The helical face of this DUF2019 domain-containing protein from Bacillaceae posed a mixed chemical problem: aromatic and aliphatic side chains lay among charged and polar ones, so a binder had to cover greasy surface without leaving polar groups buried and unpaired. The binder was a nanobody (VHH). All structures and binding outcomes here were computed, not measured.

Target sequence: MDERVNKFKEIAKKRWEYLNNDDSTKGNKYYDELLSIAKDLHSENKLHELCVLLENENIGVQFESASKLLTLSIDKVVKTLETITEKKGTLPFSAKMTLRQWRAGNLKF

Starting nanobody: QVQLQESGGGLVQPGGSLRLSCAASGFTFSMNAMYWVRQAPEKGLEWVSTILGGSDSTYYKDSVKGRFTVSRDNAKNTLYLQMNSLKPEDAAQYYCATSVFSAFGMKFYRGQGTQVTVSS

Numbering runs sequentially along each chain, not by an antibody scheme. Each candidate was compared with the parent sequence, the best design up to that point.

## Candidate 1

A103G/F104H strengthened predicted binding, and both changes were kept. In CDR3, F104 had lain against target L35, K68, T71 and L107 through F109. Histidine kept only L35 and K108, but it and G103 both hydrogen-bonded to the target K108 backbone. The nanobody also shifted, bringing its Y35 onto target T90 and F93, so neither change could be credited alone.

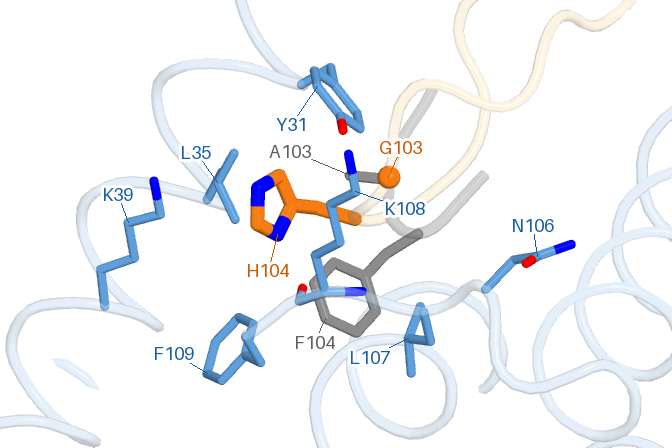
A103G/F104H near target L35 and K108, with old side chains gray, new ones orange and target residues blue. Dashes in these pictures mark polar contacts in a single prediction; a bond that most other predictions lack is treated as absent in the text.

## Candidate 2

F101Y/Y109H scored far below the parent sequence. Tyrosine retained the contacts of F101 with target Q101, N106 and L107, while position 109, also in CDR3, lost its glancing touch on target S24 and N28. These small differences did not explain the loss.

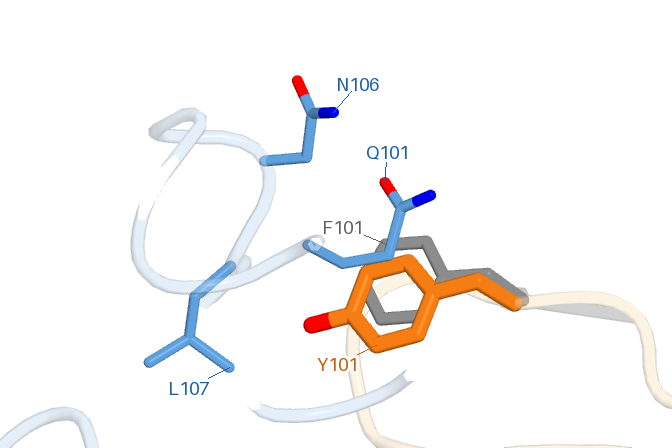
F101Y beside target Q101, N106 and L107.

## Candidate 3

G53L/G103A brought a large predicted loss, with no reliably placed complex. Both glycines had made backbone hydrogen bonds, G53 in CDR2 to target R100 and G103 to target K108. A side chain at either might have hindered that close approach.

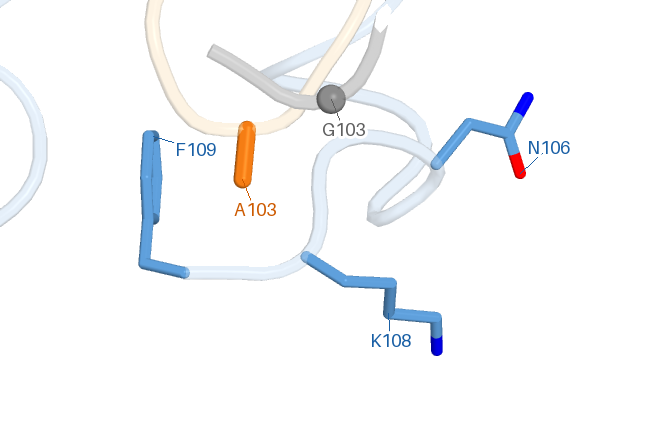
G103A near target N106, K108 and F109.

## Candidate 4

With Y109V, the modelled interface deteriorated sharply, and the binding geometry became uncertain. Y109 had only grazed target S24 and N28, so its value may have lain in supporting the shape of CDR3.

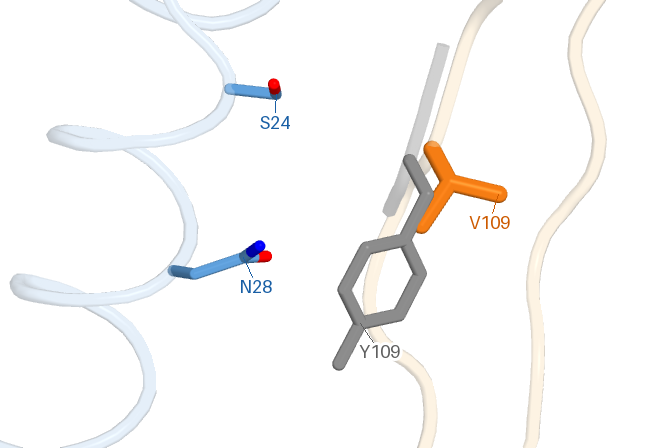
Y109V near target S24 and N28.

## Candidate 5

Y109N made predicted binding much weaker. Asparagine brushed the same two target residues as tyrosine, leaving no explanation in the contacts. Since neither a small hydrophobe nor an amide substituted, the large ring itself probably mattered.

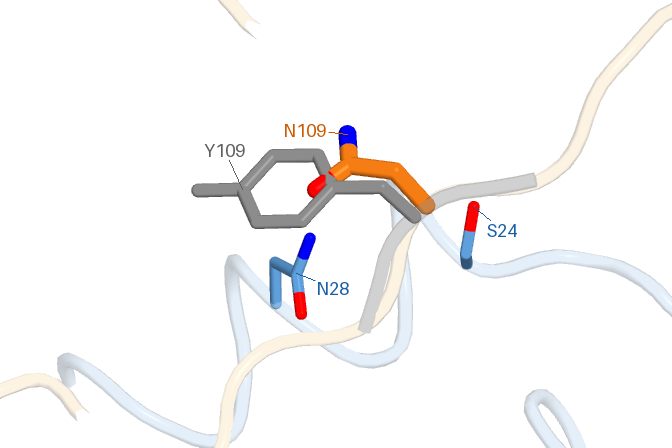
Y109N beside target S24 and N28.

## Candidate 6

The modelled interaction became far weaker with A33S/F101L, and no dependable arrangement emerged. A33 in CDR1 had scarcely reached target M97, whereas F101 had rested on target Q101, N106 and L107. Losing the ring was a plausible cause, though the serine could have contributed.

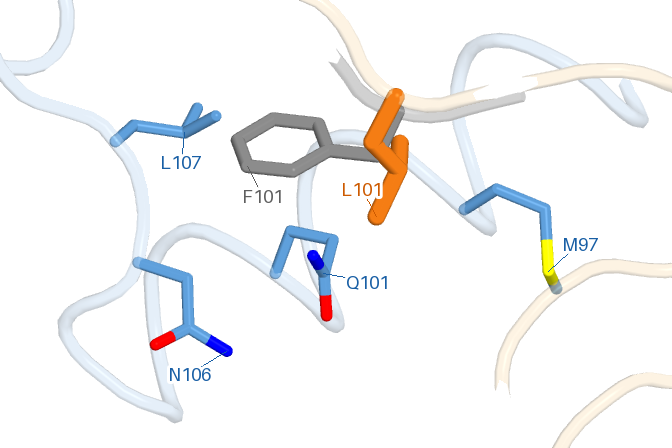
F101L among target M97, Q101, N106 and L107.

## Candidate 7

S102G/G105S scored well below the parent sequence. Both CDR3 positions still hydrogen-bonded to target Y31, but binder F108 lost its packing against target R15 and S94. Relocating a glycine may have altered the loop's preferred conformation.

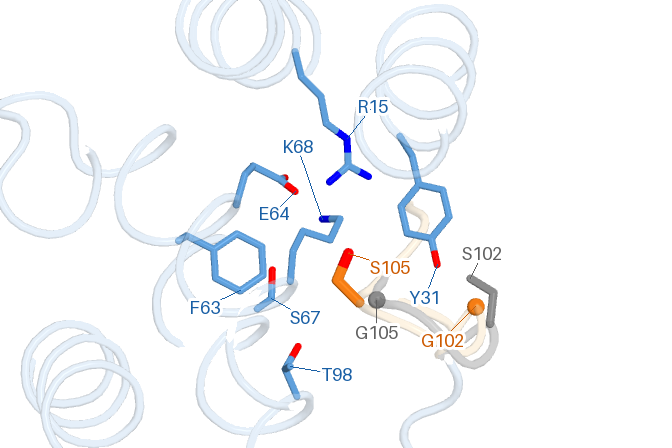
S102G/G105S with target R15, Y31, F63 and S67.

## Candidate 8

For G103A/K107L the predicted loss was large, and the nanobody could not be placed with confidence. K107 in CDR3 had lain along target N28 and Y31 and formed a salt bridge with D32. Leucine could not supply that charge, although its effect was inseparable from that of restoring A103.

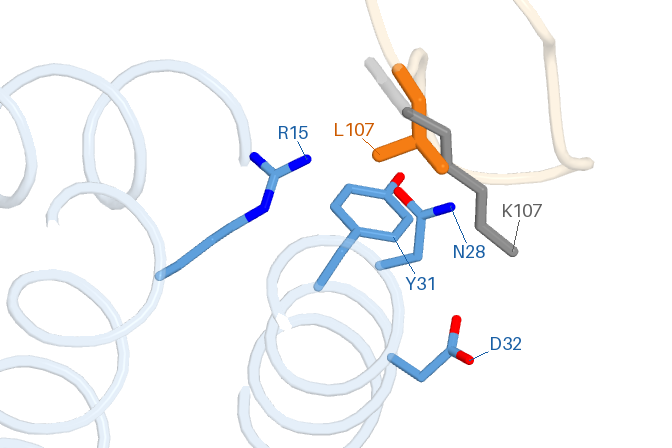
K107L near target N28, Y31 and D32.

## Candidate 9

S55D improved the modelled interface and joined the parent sequence. This CDR2 serine had hardly reached target R100; aspartate formed a salt bridge with it, the likely source of the gain. Elsewhere, binder Y35 gained a hydrogen bond to target S94, and framework L45 lost one to target N20.

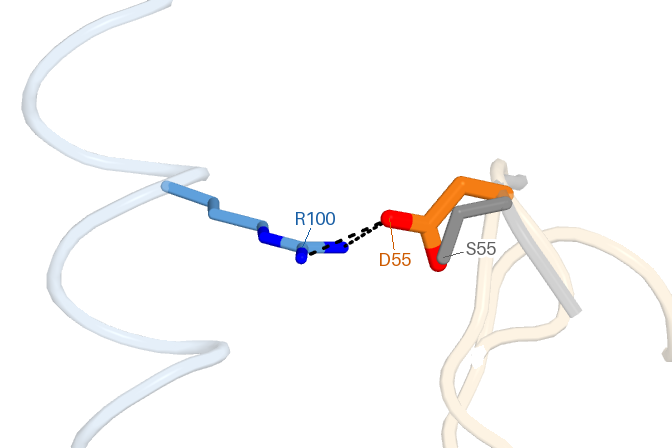
S55D beside target R100.

## Candidate 10

Predicted binding was far weaker for Y59F/G105R, which gave no trustworthy complex. Y59 in CDR2 had packed against target F93 and hydrogen-bonded to K96, while the G105 backbone had bonded to target Y31. Removing the hydroxyl, crowding CDR3 with arginine, or both could have been responsible.

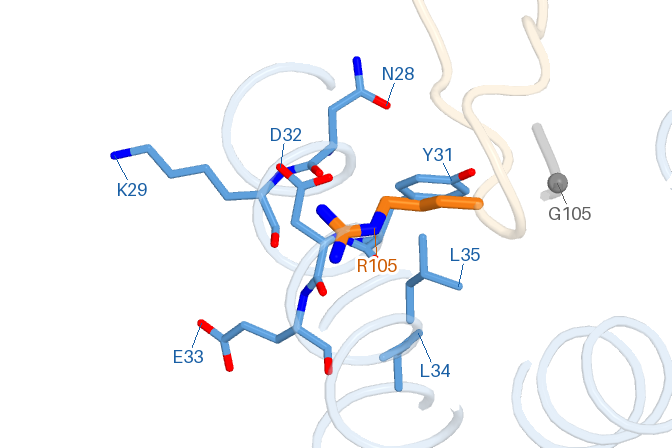
G105R laid onto the earlier design's pose, near target Y31, D32 and L35.

## Candidate 11

S99E produced a large predicted loss. Where the CDR3 serine had just brushed target S94, glutamate packed against it and made a hydrogen bond. However, binder Y35 lost its own bond to that serine and its contact with target T90, suggesting that the longer side chain displaced useful interactions.

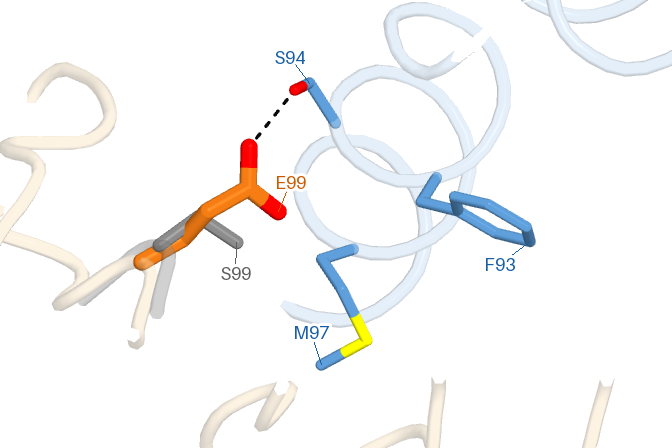
S99E near target F93, S94 and M97.

## Candidate 12

Y59Q/H104W scored far below the parent sequence and left the binding mode unresolved. Glutamine removed the ring that had met target F93. Tryptophan may have been too bulky where histidine had fitted against target L35 and K108, but neither change was tested alone.

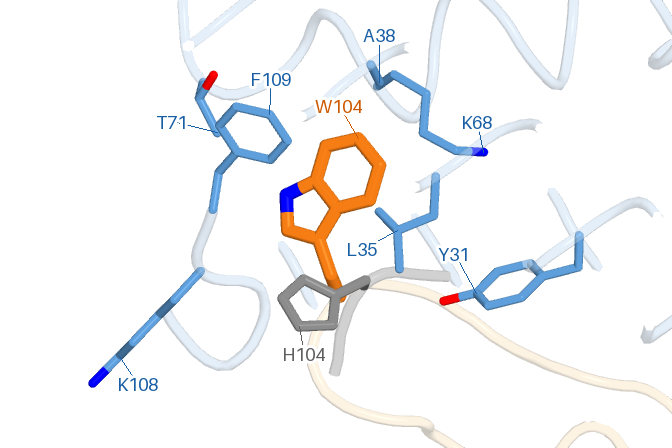
H104W among target L35, K68, T71 and K108.

## Candidate 13

The modelled interface deteriorated greatly with L52I/Y109D. Isoleucine preserved the CDR2 packing against target F93 and M97, while D109 made no lasting contact and binder F108 came away from target R15 and S94. The earlier replacements of Y109 made that change the likelier cause.

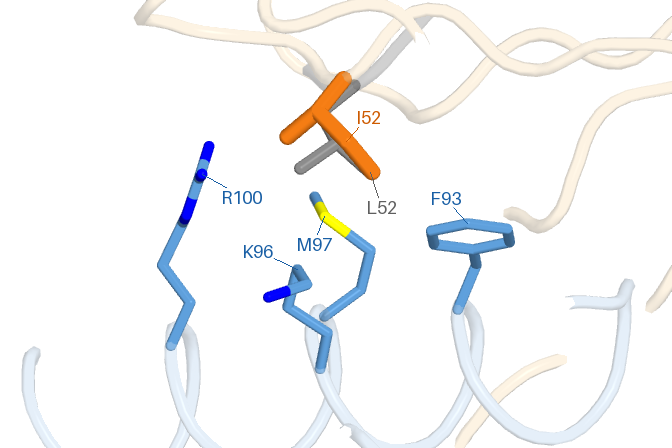
L52I beside target F93, K96 and M97.

## Candidate 14

S99E/H104L gave a predicted gain, and both changes were carried forward. Leucine gave up histidine's hydrogen bond but nestled among target K68, T71, W102, L107, K108 and F109, whose rings and aliphatic segments plausibly suited a compact hydrophobe. E99 again bonded to target S94, and binder F101 regained target M97. Because S99E alone had scored far below the same parent sequence, leucine accounted for the turnaround; whether glutamate helped alongside it remained unknown.

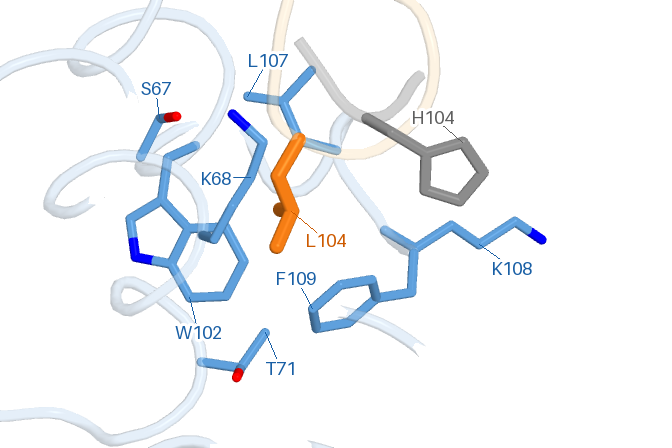
H104L among target K68, T71, W102, L107 and F109.

## Candidate 15

G53R/G103Y weakened the modelled interaction severely, leaving no convincing placement. Arginine put a positive charge where G53 had bonded to target R100, and tyrosine added bulk where G103 had skimmed target L107 through F109. Either could have disrupted the fit.

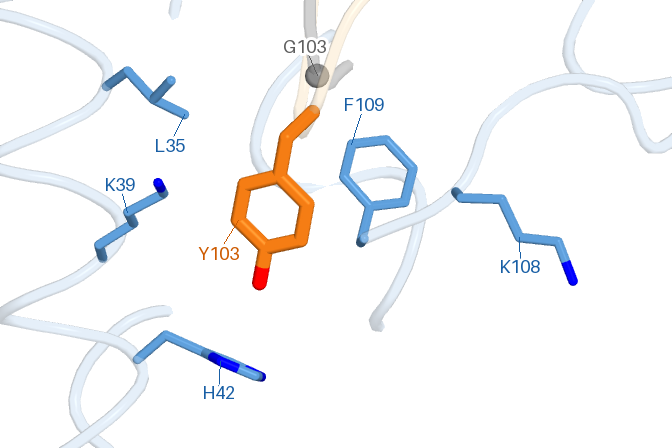
G103Y near target L35, K39, K108 and F109.

## Candidate 16

With G105D, predicted binding was much weaker. Glycine's backbone bond to target Y31 gave way to contact with target L35, and the new carboxylate sat near target D32. Repulsion probably contributed, though the losses in pairs containing serine or arginine here also suggested little room for any side chain.

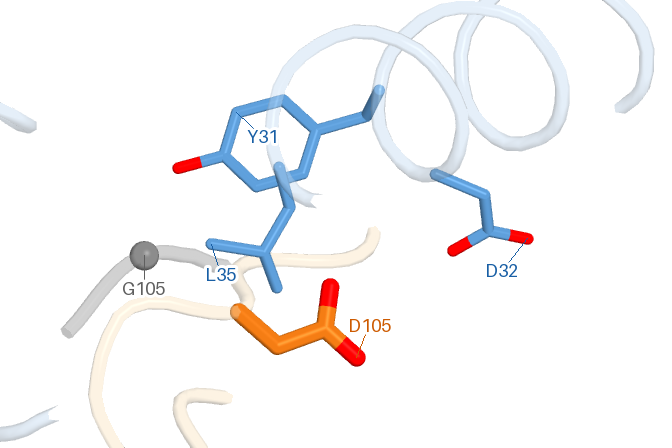
G105D near target Y31, D32 and L35, with the old binder laid onto the new pose.

## The best design and what the target favored

Candidate 14 was the best overall, carrying S55D/S99E/A103G/F104L relative to the start. It scored far above that design, with a confidently modelled interface.

Final nanobody: QVQLQESGGGLVQPGGSLRLSCAASGFTFSMNAMYWVRQAPEKGLEWVSTILGGDDSTYYKDSVKGRFTVSRDNAKNTLYLQMNSLKPEDAAQYYCATEVFSGLGMKFYRGQGTQVTVSS

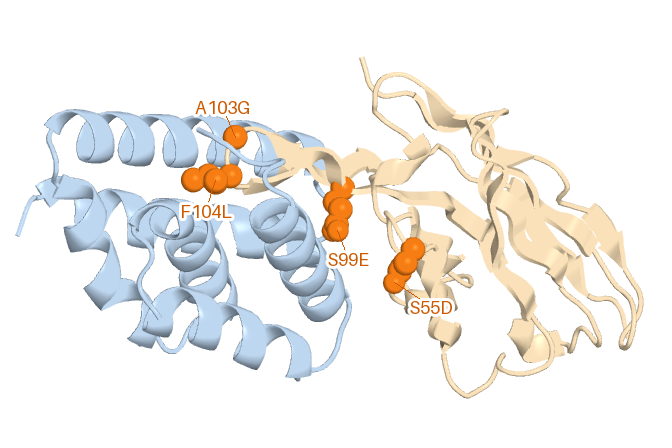
The whole final complex, target pale blue and binder pale orange, with side chains that differ from the start as orange spheres.

The predictions favored an interface carried largely by CDR3. Its hydrophobic contacts came from leucine at 104 beside target W102 and F109, F101 against target M97 and L107, M106 against target F63, and F108 against target W16 and L19. Binder Y35, W47, L52 and Y59 gathered around target F93. Complementary charges completed the site, with binder D55 meeting target R100 and binder K107 meeting target D32.

They also favored keeping binder Y109, despite its minimal contact, and glycine at 53, 103 and 105, although most evidence for the glycines came from paired changes. They argued against bulk at those glycines, an acid near target D32, and glutamate at binder position 99 without the accompanying leucine at 104.